# Fitting a helical minibinder to flavin reductase ActVB

The site on ActVB, a flavin reductase from actinomycetes, posed a problem of mixed chemistry. Its strands presented leucines, a cysteine and a methionine among serines, aspartates and exposed backbone. Covering such a surface means burying hydrophobic side chains while compensating nearby polar groups for the water they lose.

Target sequence: MTVRPHPLPQVGRSAPSPDLGLAAAFRDAMACLAAPVTIVTTVDVHDTPWGFTASAVCSLSLDPPLLLVSIARSSSCFETFRTAPRFVVNVLGAEHRELAARFAQHGADRFAAAEFRRADGTRLPYLPDATAVVHCATDDRLDGGDHLMLVGRVLTASARAGQPLVWHQRAFGTLG

Starting minibinder, 75 residues: SDAGFLSQAQNAAKILDKLGIDNLKKMSEKKLDTLERLLENMIALASEYPDSPEVREWKAYFEGNLERVRAAMAS

Predicted starting complex, target first:
Amino acid sequence: MTVRPHPLPQVGRSAPSPDLGLAAAFRDAMACLAAPVTIVTTVDVHDTPWGFTASAVCSLSLDPPLLLVSIARSSSCFETFRTAPRFVVNVLGAEHRELAARFAQHGADRFAAAEFRRADGTRLPYLPDATAVVHCATDDRLDGGDHLMLVGRVLTASARAGQPLVWHQRAFGTLG
Amino acid sequence: SDAGFLSQAQNAAKILDKLGIDNLKKMSEKKLDTLERLLENMIALASEYPDSPEVREWKAYFEGNLERVRAAMAS
């Protein structure tokens, strides 16, 4: 008997208060993590985009708004993310199946198509139609053995209605 | 529904394991502070969901580990 993923709930969100606008937006974005595929992106000093599929992302604090992202030390992105001052967490929707498959392929050019936009000023790649987009400054880096834990201070967060892309039975939204 | 909490709880538990929750001896002050903050955040999040057996079990797990972390910080 396999466990079937559930769509993320969109019901019950209250209007954010003026004092907690970012915190409310961040809470909404993190609720989108109910078993979805997440891609973490950054840009290096040469304006080259980098990104990886995250193995674990979770909220660390709402005030201040902080999150944790795990990156394997064996990742081809490791050195870039170890020193990156900023990164973006992109929670994929069902419409991003082909993008997710490309990020899972060994040796694929992850940024070959024009799915990502670049943020004004920072040039960070982000997915404008993602289920959630969370822009972070890297606040700290913690040793996690074979992984490094990136602490992100949340600068902006957005979430939108949609069907999340989920990892199910070792396949992205299909068992084809 | 509590599906959103359960998934976040599972992600948090994976991160706790990677940060060394099972062996707090000789852990740096910075990592202990991070563990405490993560555990406090998950307990607070659990309290926003209906009191189901699964939410209650996860909340107890986080609370038990918070006690362990705070004891390690005090020693």

All structures here were computed rather than measured, so every effect on binding is a prediction. Each trial mutated the template, meaning the best design so far, which at first was the starting minibinder.

## Trial 1: Leucine in place of Lys31, proline in place of Asn41

This variant was predicted to bind far worse than the template. Lys31 had hydrogen-bonded to the backbone of target Asp143, and Asn41 to both the backbone and side chain of target Ser59. The variant could not be placed reliably. Proline may have disrupted the binder's second helix, though it was not tested alone.

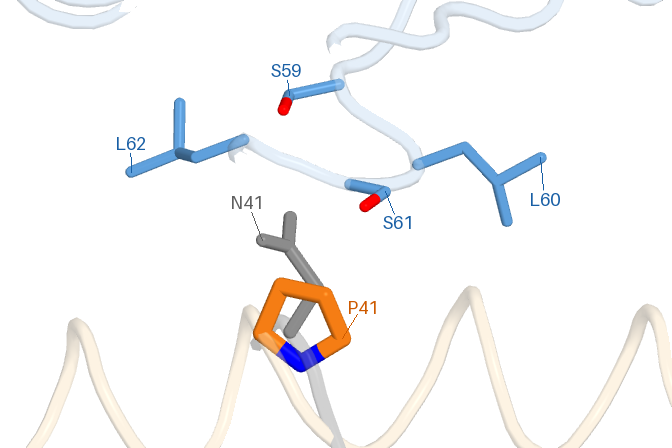
Proline (orange) in place of Asn41 (gray), overlaid on the template's pose, with target Ser59 to Leu62 in blue. Only one of the repeated predictions is pictured each time, with dashes for its possible hydrogen bonds; the text counts only contacts that most of the models share.

## Trial 2: Phenylalanine in place of Gly4, valine in place of Gln8, arginine in place of Lys30

These mutations were strongly unfavorable for modelled binding. Arginine kept lysine's salt bridge to target Asp140, while neither new residue in the first helix made lasting contact. The binder shifted, separating its Lys14 from target Ala56 and its Leu38 from target Leu60. No single mutation could be blamed.

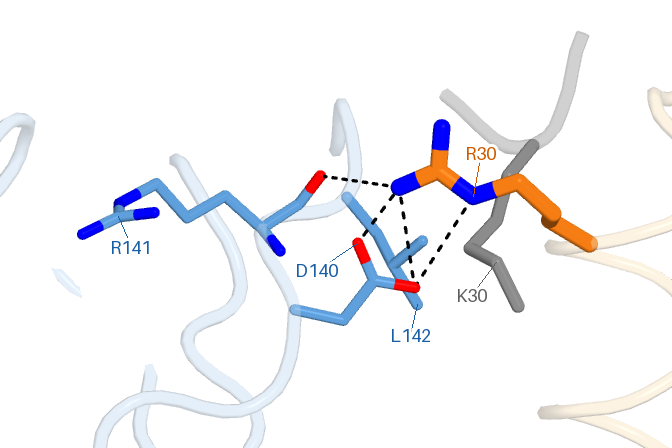
Arginine in place of Lys30, with target Asp140, Arg141 and Leu142.

## Trial 3: Leucine in place of Lys18, tyrosine in place of Lys31

Next to the template, this variant was expected to bind about equally well, and it was not kept. Leucine still lay against target His147 and Met149 but gave up lysine's hydrogen bond and its salt bridge to target Asp146. Tyrosine kept the backbone bond to target Asp143 and added packing. Either the lost polar contacts mattered little or the changes offset each other.

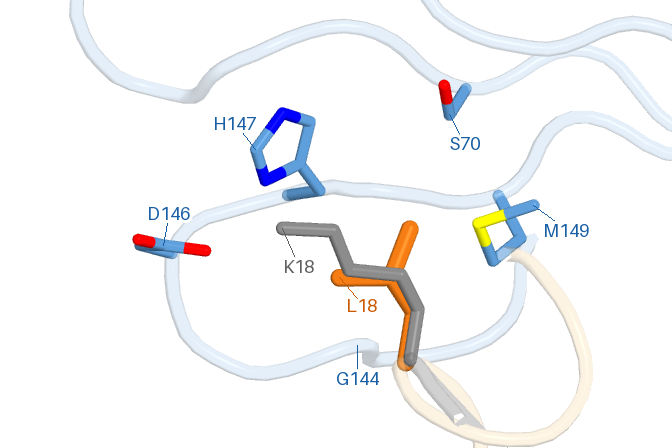
Leucine in place of Lys18, with target Asp146, His147 and Met149.

## Trial 4: Methionine in place of Glu48

By the model's reckoning, this variant was about as good a binder as the template, which stayed unchanged. Glu48, in the second helix, had only grazed target Arg27, and methionine found no stable partner. Although the pose moved, the position appeared peripheral.

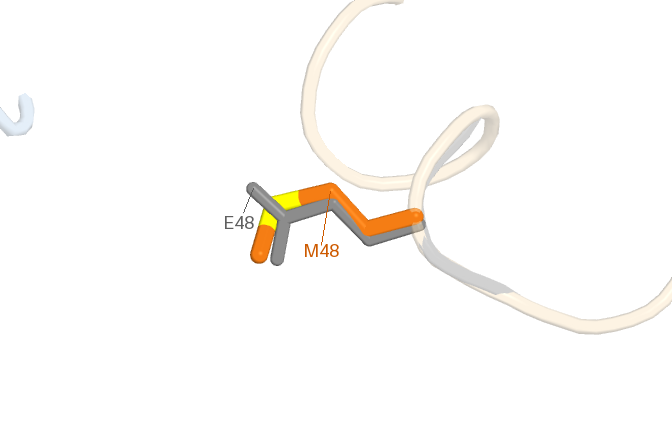
Methionine in place of Glu48, with the old binder overlaid on the new pose and no target residue close enough to draw.

## Trial 5: Tyrosine in place of Gly4, serine in place of Lys14, tyrosine in place of Lys30

The triple variant was predicted to bind much worse, and its placement was uncertain. Lys14 had bonded to the backbone of target Ser55, and Lys30 had paired with target Asp140. Serine lacks lysine's reach and tyrosine its charge, so either loss could have contributed, as could the bulk at binder position 4.

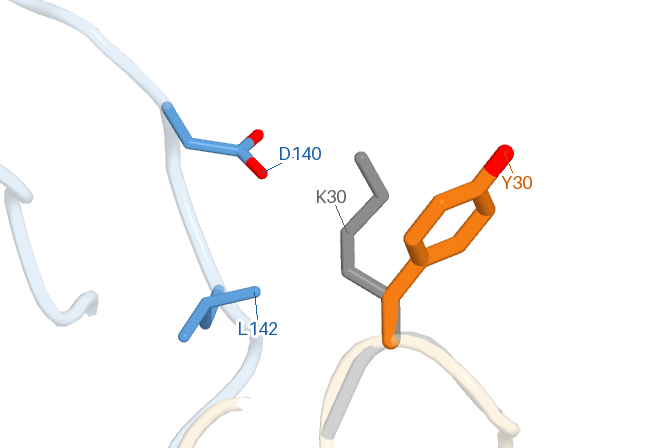
Tyrosine in place of Lys30, overlaid on the template's pose, with target Asp140 and Leu142.

## Trial 6: Leucine in place of Thr34, isoleucine in place of Glu48

The pair was roughly neutral for predicted binding and was dropped. Leucine reached target Leu68 as well as threonine's partners, Leu60 and Leu142, while isoleucine made no steady contact. As the binder moved, its Ile15 and Leu38 left target Cys58, so gains and losses may have cancelled.

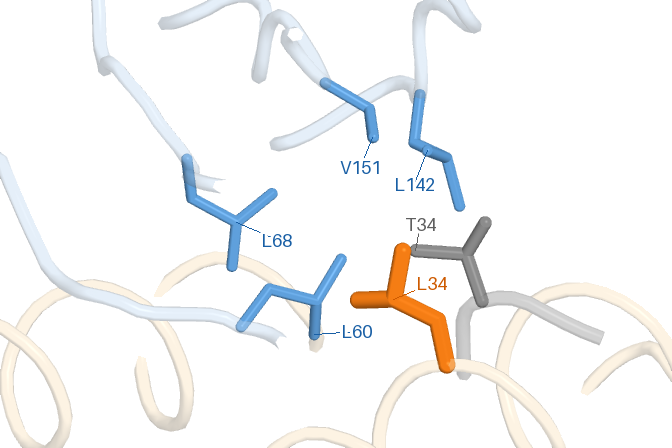
Leucine in place of Thr34, with target Leu60, Leu68, Leu142 and Val151.

## Trial 7: Valine in place of Leu38

Compared with the template, the valine variant bound worse in the model. Leu38 had rested against target Cys58 and Leu60, which the shorter valine only brushed. This isolated mutation suggested that leucine's reach mattered, although valine also suits a helix less well.

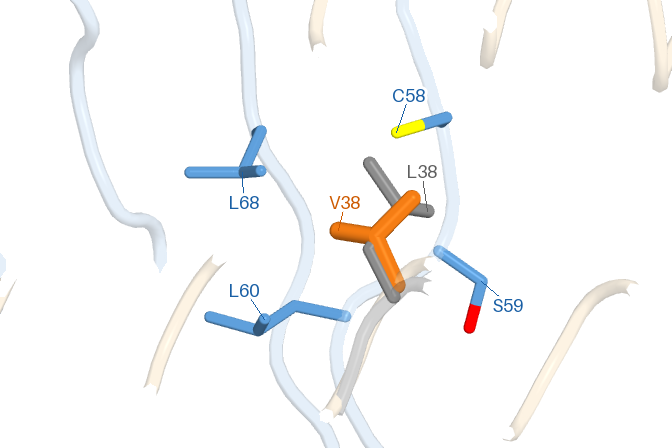
Valine in place of Leu38, with the old binder overlaid on the new pose beside target Cys58, Leu60 and Leu68.

## Trial 8: Valine in place of Ala12, tyrosine in place of Asn41

The model made this a far weaker binder than the template. Valine met target Cys58 more fully than alanine had, but tyrosine lay against target Ser59 without either of asparagine's hydrogen bonds. Covering those polar groups without bonding to them was plausibly costly, though valine may have shared the blame.

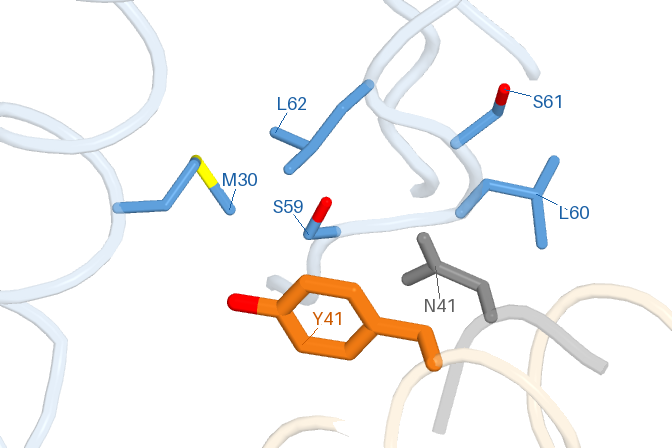
Tyrosine in place of Asn41, with target Met30 and Ser59 to Leu62.

## Trial 9: Tyrosine in place of Ala12, alanine in place of Ile15

This variant was predicted to bind worse. From the first helix, Ile15 had covered target Ala56, Val57, Cys58 and Leu68, a patch that alanine scarcely reached. Tyrosine packed against target Cys58 and bonded to the backbone of neighboring Ser59, apparently without making up the loss.

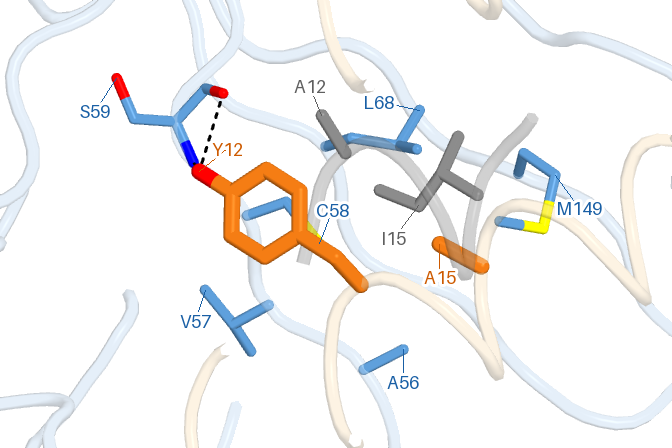
Alanine in place of Ile15 and tyrosine in place of Ala12, with target Ala56 to Ser59 and Leu68.

## Trial 10: Glycine in place of Gln8, aspartate in place of Ala12

These mutations were highly unfavorable for computed binding. Both original residues had touched the target only lightly, so their contacts explained little. Glycine may have loosened the first helix, and aspartate brought a charge close to target Cys58. The binder shifted, and its Ile15 lost target Leu68.

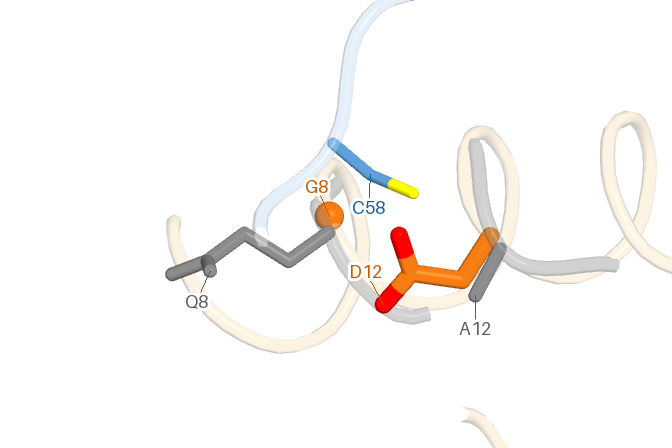
Aspartate in place of Ala12 and glycine in place of Gln8, with the old binder overlaid on the new pose beside target Cys58.

## Trial 11: Methionine in place of Arg37, valine in place of Leu38, threonine in place of Asn41

Next to the template, this variant was expected to bind worse. Methionine kept target Leu60 but lost Ser61 and Leu66, and valine lost target Cys58. Threonine packed more broadly, trading the bonds to target Ser59 for one to the Leu60 backbone. Valine had already been harmful alone, leaving the others' effects unclear.

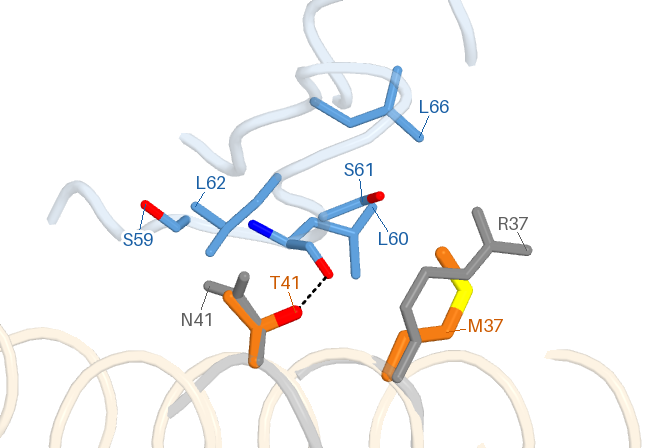
Threonine in place of Asn41 and methionine in place of Arg37, with the old binder overlaid on the new pose beside target Ser59 to Leu62 and Leu66.

## Trial 12: Threonine in place of Gln8, methionine in place of Asn11, leucine in place of Arg37

By the model's reckoning, this was a much weaker binder. Methionine touched target Pro36 but gave up asparagine's bond to the backbone of target Val57. Leucine retained only target Leu60, and threonine hardly engaged. Leaving a backbone group without its partner was one possible cost.

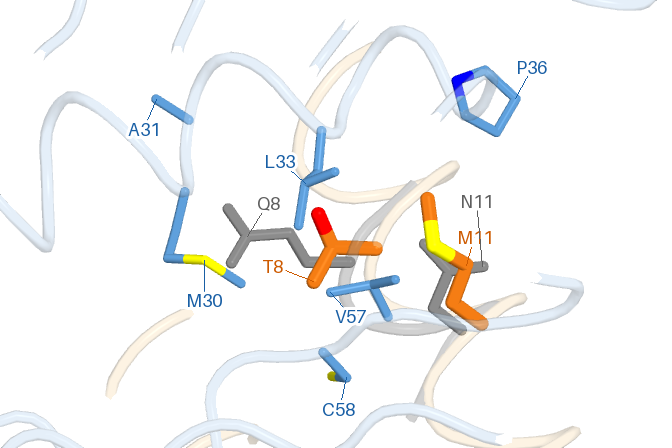
Methionine in place of Asn11 and threonine in place of Gln8, with target Pro36, Val57 and Cys58.

## Trial 13: Glutamine in place of Lys18

The glutamine variant was predicted to bind better and became the template. It lost the salt bridge to target Asp146 and the hydrogen bond to target His147, but stayed against that histidine and bonded to target Ser70. A neutral amide is probably cheaper to bury here than a charge. The earlier leucine, also uncharged, could not have made the new bond.

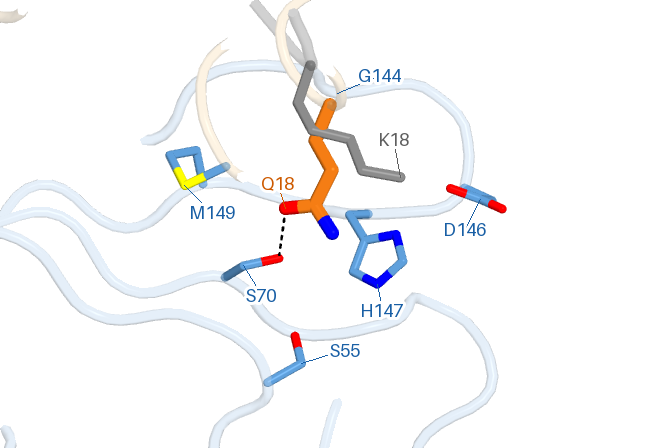
Glutamine in place of Lys18, with target Ser70, Asp146, His147 and Met149.

## Trial 14: Glutamine in place of Asn11, histidine in place of Asn41

The pair was favorable for predicted binding, and both were carried forward. Glutamine preserved the backbone bond to target Val57 and added packing there. Histidine kept the bond to the side chain of target Ser59 and extended its contact to Ser61 and Leu62. In the shifted pose, binder Gln8 also bonded to that Ser59. Either mutation could have driven the gain.

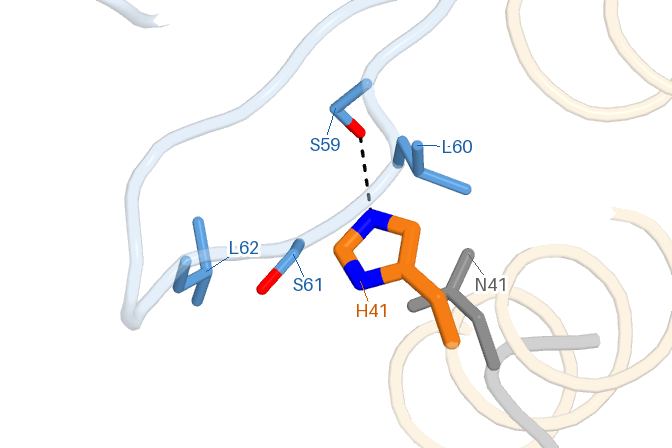
Histidine in place of Asn41, with target Ser59 to Leu62.

## Trial 15: Alanine in place of Gly4, tyrosine in place of Thr34, isoleucine in place of Leu35

Against the template, this variant bound better in the model, and all three mutations were kept. Thr34 had by now packed only against target Leu142. Tyrosine spanned target Leu60, Leu142 and Val151 and hydrogen-bonded to Asp140, as the earlier leucine could not. That made it the likeliest contributor, though alanine and isoleucine, without steady target contacts, may have acted through the fold.

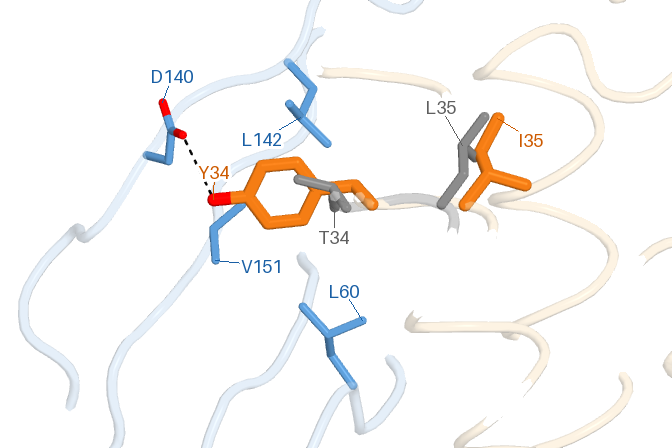
Tyrosine in place of Thr34 and isoleucine in place of Leu35, with target Leu60, Asp140, Leu142 and Val151.

## Trial 16: Tryptophan in place of Ala12, isoleucine in place of Leu19, histidine in place of Lys30

The model judged this a far weaker binder than the new template. Tryptophan spread from target Cys58 onto Ala56, Val57 and Leu68, but the binder moved, and its Gln8 and Gln11 lost their hydrogen bonds. Isoleucine left target Leu142 and Met149 for Gly144, and histidine reduced the salt bridge with target Asp140 to a hydrogen bond. The losses apparently outweighed the extra packing.

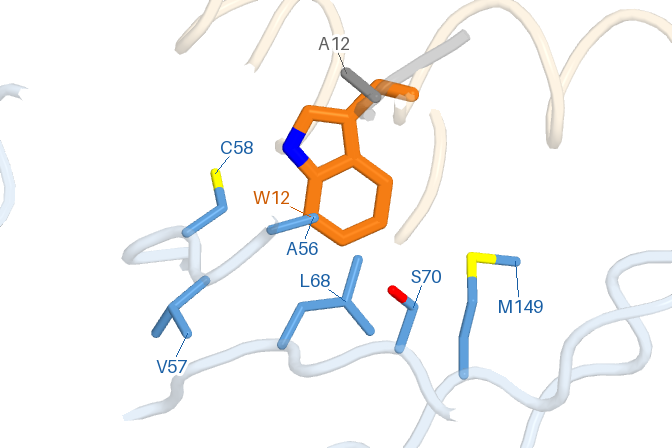
Tryptophan in place of Ala12, with the old binder overlaid on the new pose beside target Ala56 to Cys58 and Leu68.

## Trial 17: Glycine in place of Gln18, methionine in place of Leu19, tryptophan in place of Glu57

This variant was predicted to bind far worse. Glycine removed the bond to target Ser70, and methionine kept target Met149 but lost Leu142. In the third helix, tryptophan failed to retain glutamate's contact with target Phe26. Each loss could have contributed.

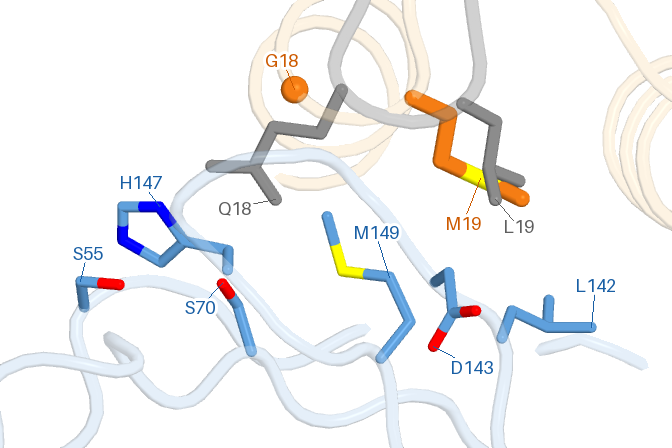
Glycine in place of Gln18 and methionine in place of Leu19, with target Ser70, Leu142, His147 and Met149.

## Trial 18: Leucine in place of Ala12, tyrosine in place of Arg37

The pair was strongly unfavorable for modelled binding. Alanine had settled against target Cys58, which leucine only skimmed. Tyrosine met target Leu60 and Ser61 more closely than arginine had, yet binder Leu38 lost target Cys58 and binder His41 lost target Leu62. These modest changes did not fully explain so large a drop.

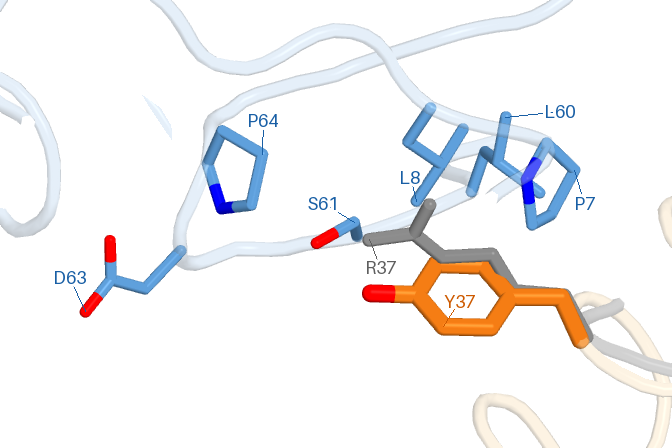
Tyrosine in place of Arg37, with the old binder overlaid on the new pose beside target Leu60, Ser61 and Pro64.

## The resulting design and the site's preferences

The best design came from trial 15 and was predicted to bind far better than the start. Its new residues were Ala4, Gln11, Gln18, Tyr34, Ile35 and His41.

Final sequence: SDAAFLSQAQQAAKILDQLGIDNLKKMSEKKLDYIERLLEHMIALASEYPDSPEVREWKAYFEGNLERVRAAMAS

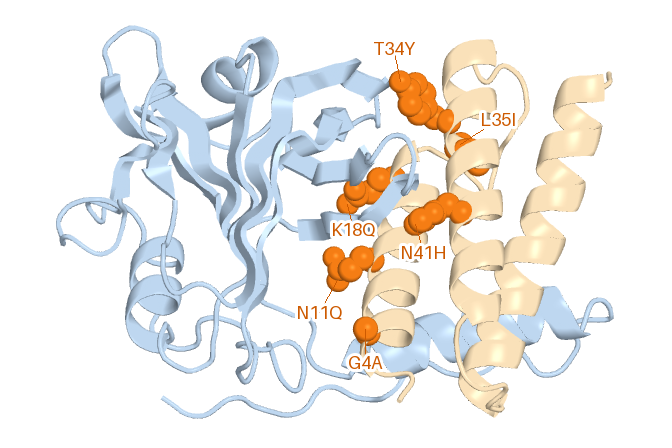
The final complex, with the target pale blue, the binder pale orange and side chains that differ from the start as orange spheres.

The predictions favored a hydrophobic center, with binder Ile15, Leu19 and Leu38 covering target Cys58, Leu60, Leu68, Leu142 and Met149. Around it they favored side chains that both packed and hydrogen-bonded: Gln11 to the backbone of target Val57, Gln18 to target Ser70, Tyr34 to target Asp140, and Gln8 and His41 to target Ser59. Among the retained mutations, only Gln18 was tested alone. Binder Lys14 and Lys31 held the target backbone, and Lys30 paired with target Asp140.

The predictions disfavored shortening binder Leu38 and, less certainly, Ile15, as well as residues at position 41 that gave up bonding to target Ser59. Every variant that enlarged binder Ala12 or replaced its Gln8, Leu19, Lys30 or Arg37 also fared worse, although always alongside other mutations. Added bulk was best received when the surrounding hydrogen bonds largely survived.